The starting design was a 74-residue minibinder directed at the glycine cleavage system H protein from Burkholderiales. Every structure and change in binding described here came from a computational prediction, and none from an experiment.

Target sequence: MTLKYTRDHQWVRQDGEDLATVGITEHGQDVLGEIVSVELPPVGKHLDQGEIAGSVESIKAAVDVSMPIAGVIVEVNEALLAKSELANRAPMEAGWLFRLRISDPRQLAALLDEPAYRQFSAEN

Starting design: MSPAEAVRVRRERWAYIQLHLALAEEWLRENGKPPMTEKEKIEQFKLVKKVLKAAPPEEYRRLVDELVREFAAQ

The binder laid two helices across the target's strands and loops. From the first, Arg10, Arg11 and Arg13 reached the target's acidic Glu39 and Asp64, Val7 rested on target Ile52, and Trp14 and Gln18 met the target loop from Ser58 to Ala61. From the second, Ile42 and Phe45 covered target Val36 and Ile59, while Lys49 and Lys53 paired with target glutamates.

## Step 1

With I42V + F45Q, the modelled interface deteriorated sharply from the start, and no reliable pose emerged. Shrinking one side chain and making the other polar probably left target Val36 and Ile59 poorly covered.

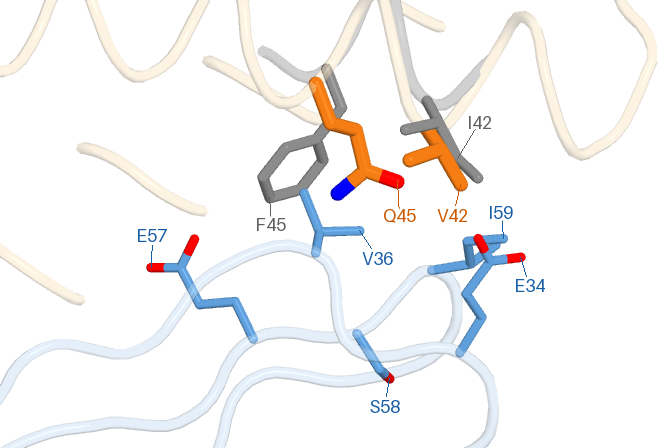
I42V + F45Q near target Val36 and Ile59, with old side chains gray, new ones orange and target residues blue. Dashes in these pictures mark polar contacts in a single prediction; only those that persist from model to model count as bonds in the text.

## Step 2

I42E + F45S made predicted binding much weaker. The binder could not be placed confidently, perhaps because serine removed the aromatic ring while glutamate brought negative charge beside target Glu34.

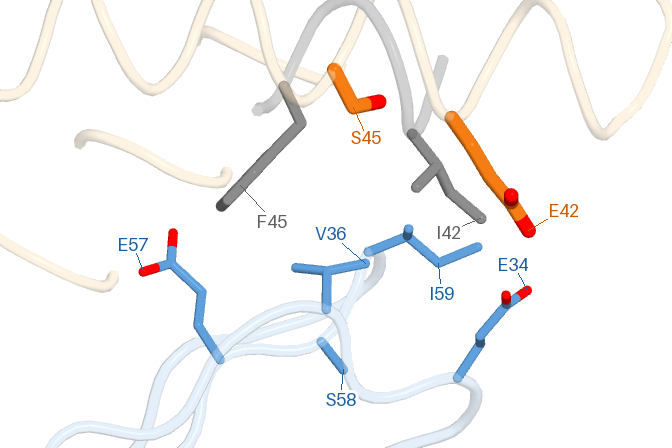
I42E + F45S with target Glu34, Val36 and Ile59.

## Step 3

The predicted effect of R10E + K49E was strongly negative, leaving the pose uncertain. Binder Arg10 had formed salt bridges to target Glu39 and Asp64, and Lys49 to Glu39 and Glu57. Reversing both charges presumably turned attraction into repulsion.

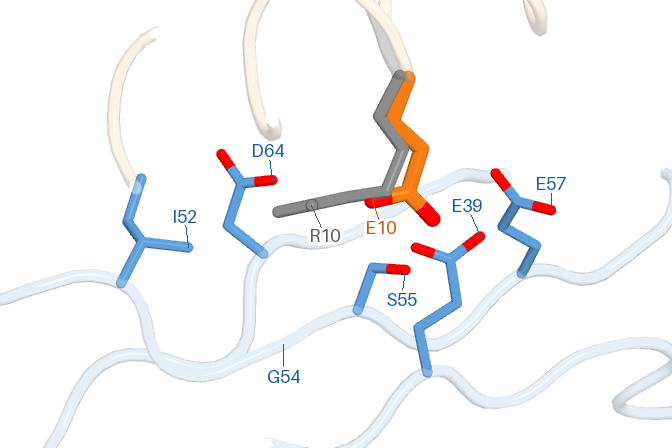
R10E, overlaid on the earlier pose, with target Glu39 and Asp64.

## Step 4

Q18R + F45K gave far weaker predicted binding and no dependable placement. Binder Gln18 had hydrogen-bonded to the backbone of target Ile59, and Phe45 had packed against that same residue. Lysine, though complementary to nearby acids, was probably a poor cover for hydrophobic surface.

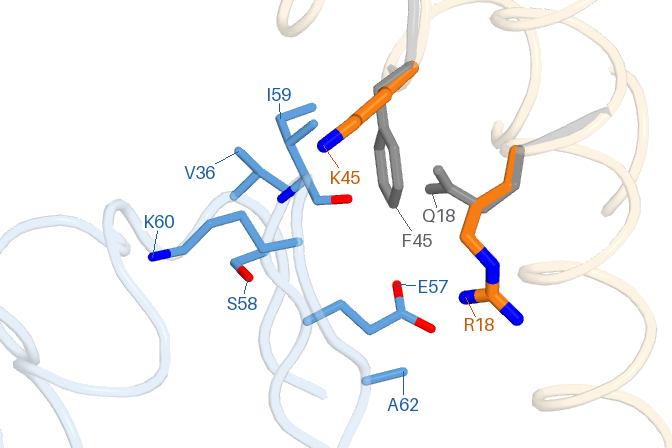
Q18R + F45K, overlaid on the earlier pose, with target Val36 and Ile59.

## Step 5

After K41F + K46P, the modelled interface deteriorated badly, with no settled pose. These binder lysines had only grazed target Ile59 and Val36, so lost contacts explained little. Proline may have disrupted the second helix.

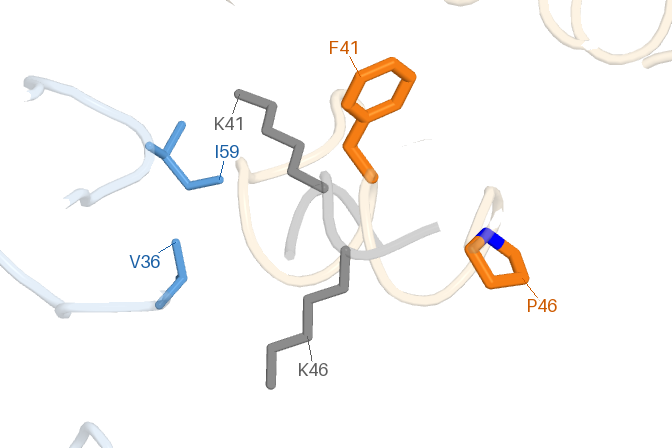
K41F + K46P, overlaid on the earlier pose, with target Val36 and Ile59.

## Step 6

For Q18D + K46F, predicted binding was much weaker and the pose unresolved. Aspartate could not donate glutamine's hydrogen bond to target Ile59, and both replacements made the binder more negative against an acidic surface. Either could have mattered.

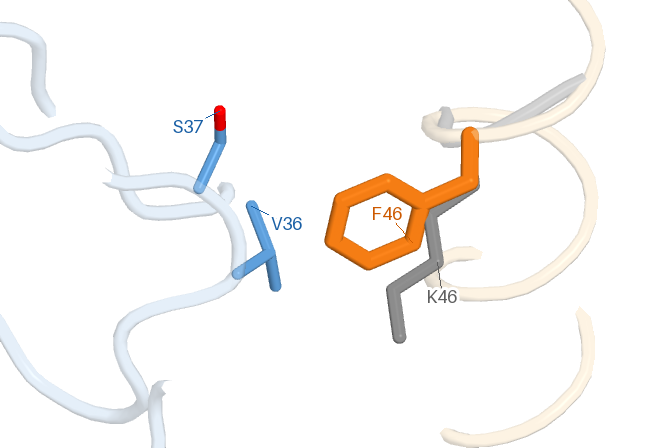
K46F, overlaid on the earlier pose, with target Val36 and Ser37.

## Step 7

R10H + W14V had a large negative predicted effect, and no convincing complex formed. Valine could hardly replace binder Trp14, which had spread across target Glu57, Lys60, Ala61 and Ala62. Histidine also lacked arginine's reach and dependable charge.

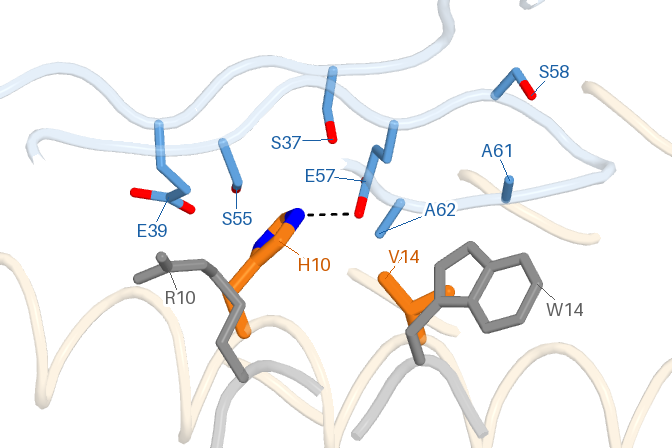
R10H + W14V with target Glu39, Glu57, Ala61 and Ala62.

## Step 8

The modelled interface deteriorated greatly with R11Y + K41D, and the binder's position became unclear. Tyrosine could not keep binder Arg11's salt bridge to target Asp64, and aspartate reversed a peripheral charge, so reduced attraction was a plausible cause.

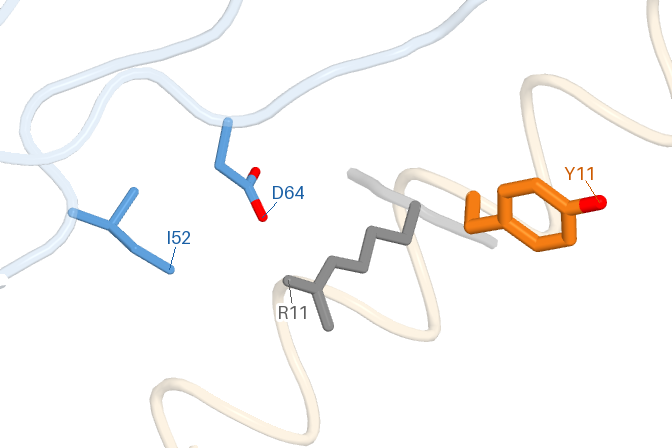
R11Y with target Ile52 and Asp64.

## Step 9

R10L + K53R left predicted binding about the same, so the start remained the running best. Binder Leu10 packed against target Glu39, but the salt bridges from positions 10 and 53 vanished, as did those from Arg13 and Lys49 to Glu39. New packing by binder Pro3 and Val7, around target Ala53 and Gly54, may have compensated.

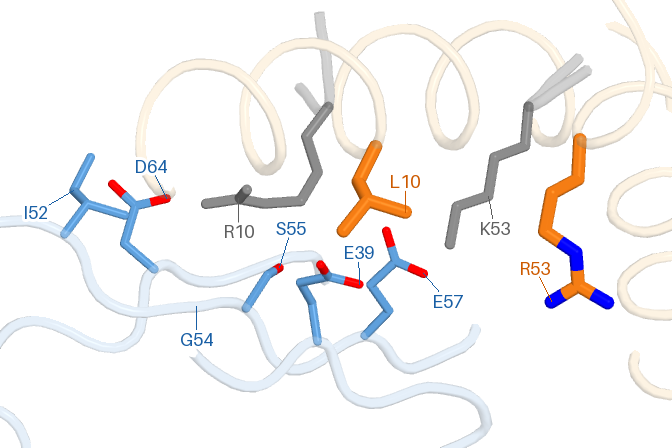
R10L + K53R with target Glu39, Ser55 and Asp64.

## Step 10

The predicted effect of V7S + I42R was roughly neutral, and the pair was not kept. Binder Ser7 traded packing on target Ile52 for a hydrogen bond to Asp64. Arg42 left target Ile59 but still covered Val36 and added a salt bridge to Glu34. Gains and losses apparently balanced.

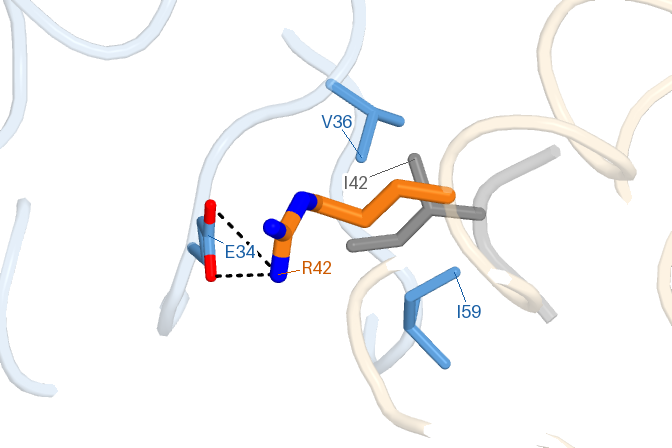
I42R with target Glu34, Val36 and Ile59.

## Step 11

With P3Q + W14Y, predicted binding became much stronger, and this design became the running best. Binder Gln3 hydrogen-bonded to the backbone of target Ile52, where proline had made no lasting contact. Tyr14 kept tryptophan's packing except on target Lys60, and hydrogen-bonded to the backbone of Ile59 and Ala61 as well as Ser58. Its hydroxyl seemed well suited to this loop, although the two replacements shared the credit.

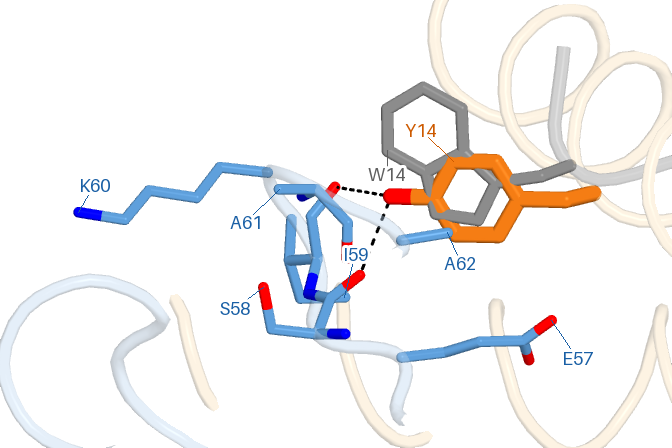
W14Y with the target loop from Ser58 to Ala61.

## Step 12

Q18I + I42M improved the modelled interface further, and both were carried into the running best. Binder Ile18 gave up the hydrogen bond and merely brushed target Ile59. Met42 kept target Glu34 and Val36 but lost Ile59, and Lys49 stopped packing on target Ser37. The contacts did not explain the gain.

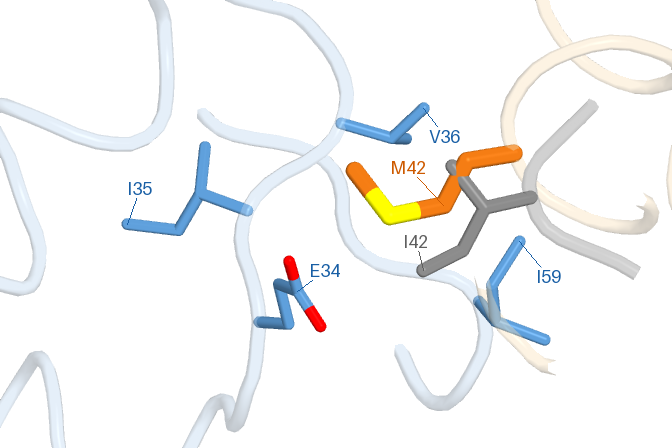
I42M with target Glu34, Val36 and Ile59.

## Step 13

Y14K + F45N made predicted binding far weaker than in the running best, with no trustworthy pose. Both of the binder's interface rings were gone, and presumably with them the hydrogen bonds to the target loop and the cover over Val36 and Ile59.

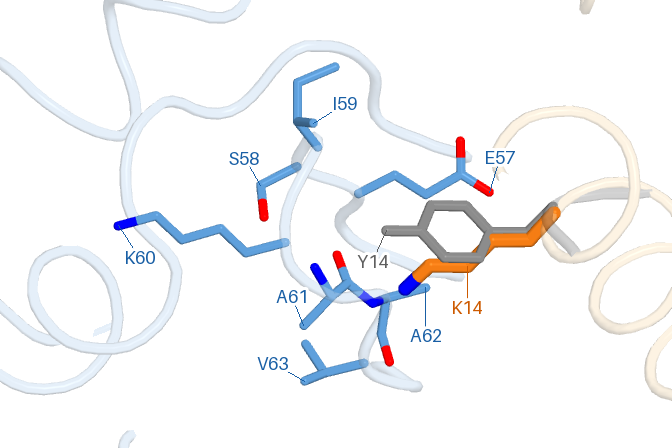
Y14K, overlaid on the earlier pose, with target Ser58, Ile59 and Ala61.

## Step 14

The predicted effect of I18Y + F45W was heavily negative. Yet binder Tyr18 made new packing and backbone hydrogen bonds along the target loop, and Trp45 exchanged packing on target Ile59 for a hydrogen bond to Ser58. Meanwhile, binder Tyr14 lost its bond to Ser58, gaining others to Ser55 and Glu57, and Arg10 left Ser55. The larger rings may have displaced better-placed neighbors.

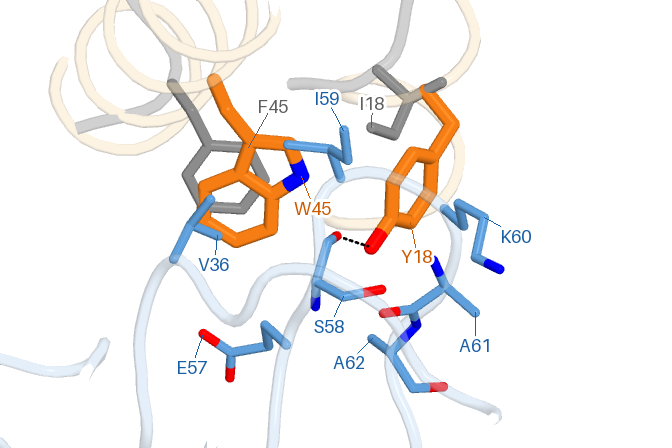
I18Y + F45W with target Val36, Ser58, Ile59 and Ala61.

## Step 15

Under V7S + R10K, the modelled interface deteriorated markedly. Binder Ser7 again swapped target Ile52 for Asp64. Lys10 formed a salt bridge to target Glu39 but lost arginine's links to Ser55 and Asp64. Keeping the charge was not enough here, though the earlier tolerance of leucine, in another background, argued against a strict need for arginine.

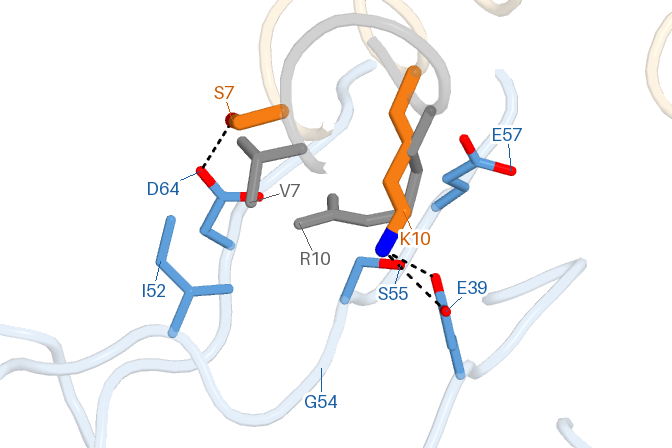
V7S + R10K with target Glu39, Ile52, Ser55 and Asp64.

## Step 16

Predicted binding was much weaker with F45H + K46D, and the pose was indeterminate. Both original binder residues had packed on target Val36. A smaller, more polar ring beside a new negative charge probably suited that patch poorly.

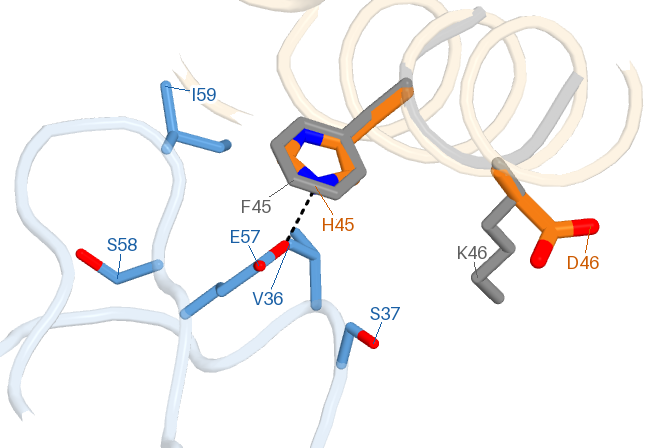
F45H + K46D with target Val36, Glu57 and Ile59.

## Step 17

Q3F + K53N had a strongly negative predicted effect. Binder Phe3 packed on target Ile52 instead of hydrogen-bonding to its backbone, and Asn53 lost the salt bridge to target Glu39. These losses apparently outweighed the relief of a like-charge contact between binder Glu38 and target Glu34.

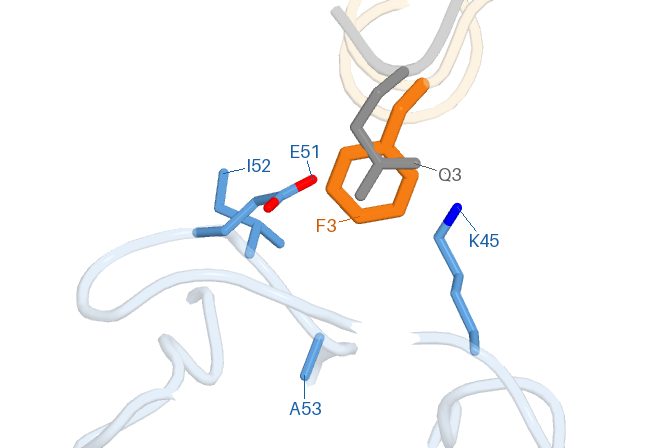
Q3F with target Lys45, Ile52 and Ala53.

## Step 18

With R13Y + I18V, the modelled interface deteriorated substantially. Binder Tyr13 gained packing and a hydrogen bond on target Glu57, while Val18 lost its light touch on Ile59. Binder Tyr14 stopped packing on Glu57 and Arg10 lost its hydrogen bond to Ser55, suggesting that the new ring intruded on them.

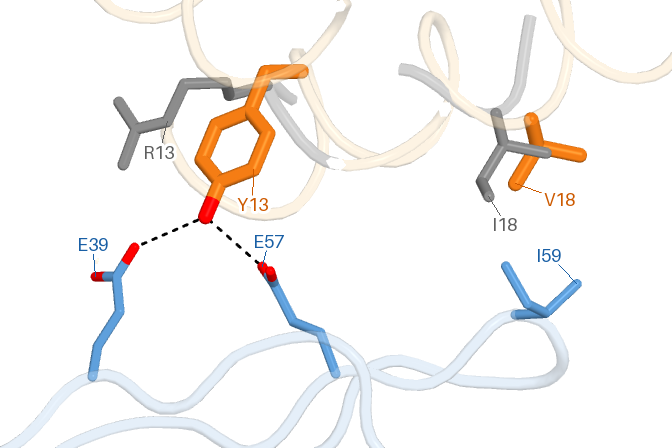
R13Y + I18V with target Glu39, Glu57 and Ile59.

## The overall best and its lessons

The overall best came from step 12 and carried P3Q + W14Y + Q18I + I42M. Its modelled interface was confident, and its predicted binding was much stronger than at the start.

Final design: MSQAEAVRVRRERYAYIILHLALAEEWLRENGKPPMTEKEKMEQFKLVKKVLKAAPPEEYRRLVDELVREFAAQ

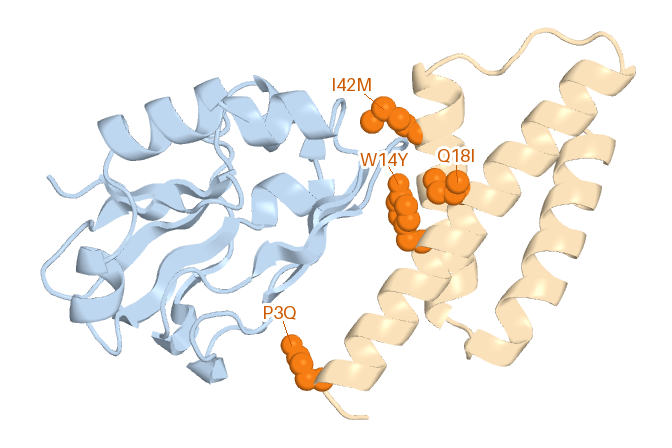
The final complex, with the target pale blue, the binder pale orange and the changed side chains as orange spheres.

Because replacements came in pairs, preferences at single positions remained inferences. The predictions favored two aromatic anchors on the binder: Tyr14, hydrogen-bonding to the target's loop backbone, and Phe45, covering target Val36 and Ile59. Every pair that replaced Phe45 fared far worse. Around these anchors, they favored a hydrogen-bonding glutamine at binder position 3, isoleucine at 18, and a side chain at 42 long enough to span target Glu34 and Val36, such as methionine.

They also favored positive binder residues facing target Glu39, Glu57 and Asp64, namely Arg10, Arg11, Lys49 and Lys53, although some of those salt bridges could be traded for packing. They disfavored new acids on the binding face, proline within the second helix, small or charged substitutes for the anchors, and extra rings that disturbed established contacts.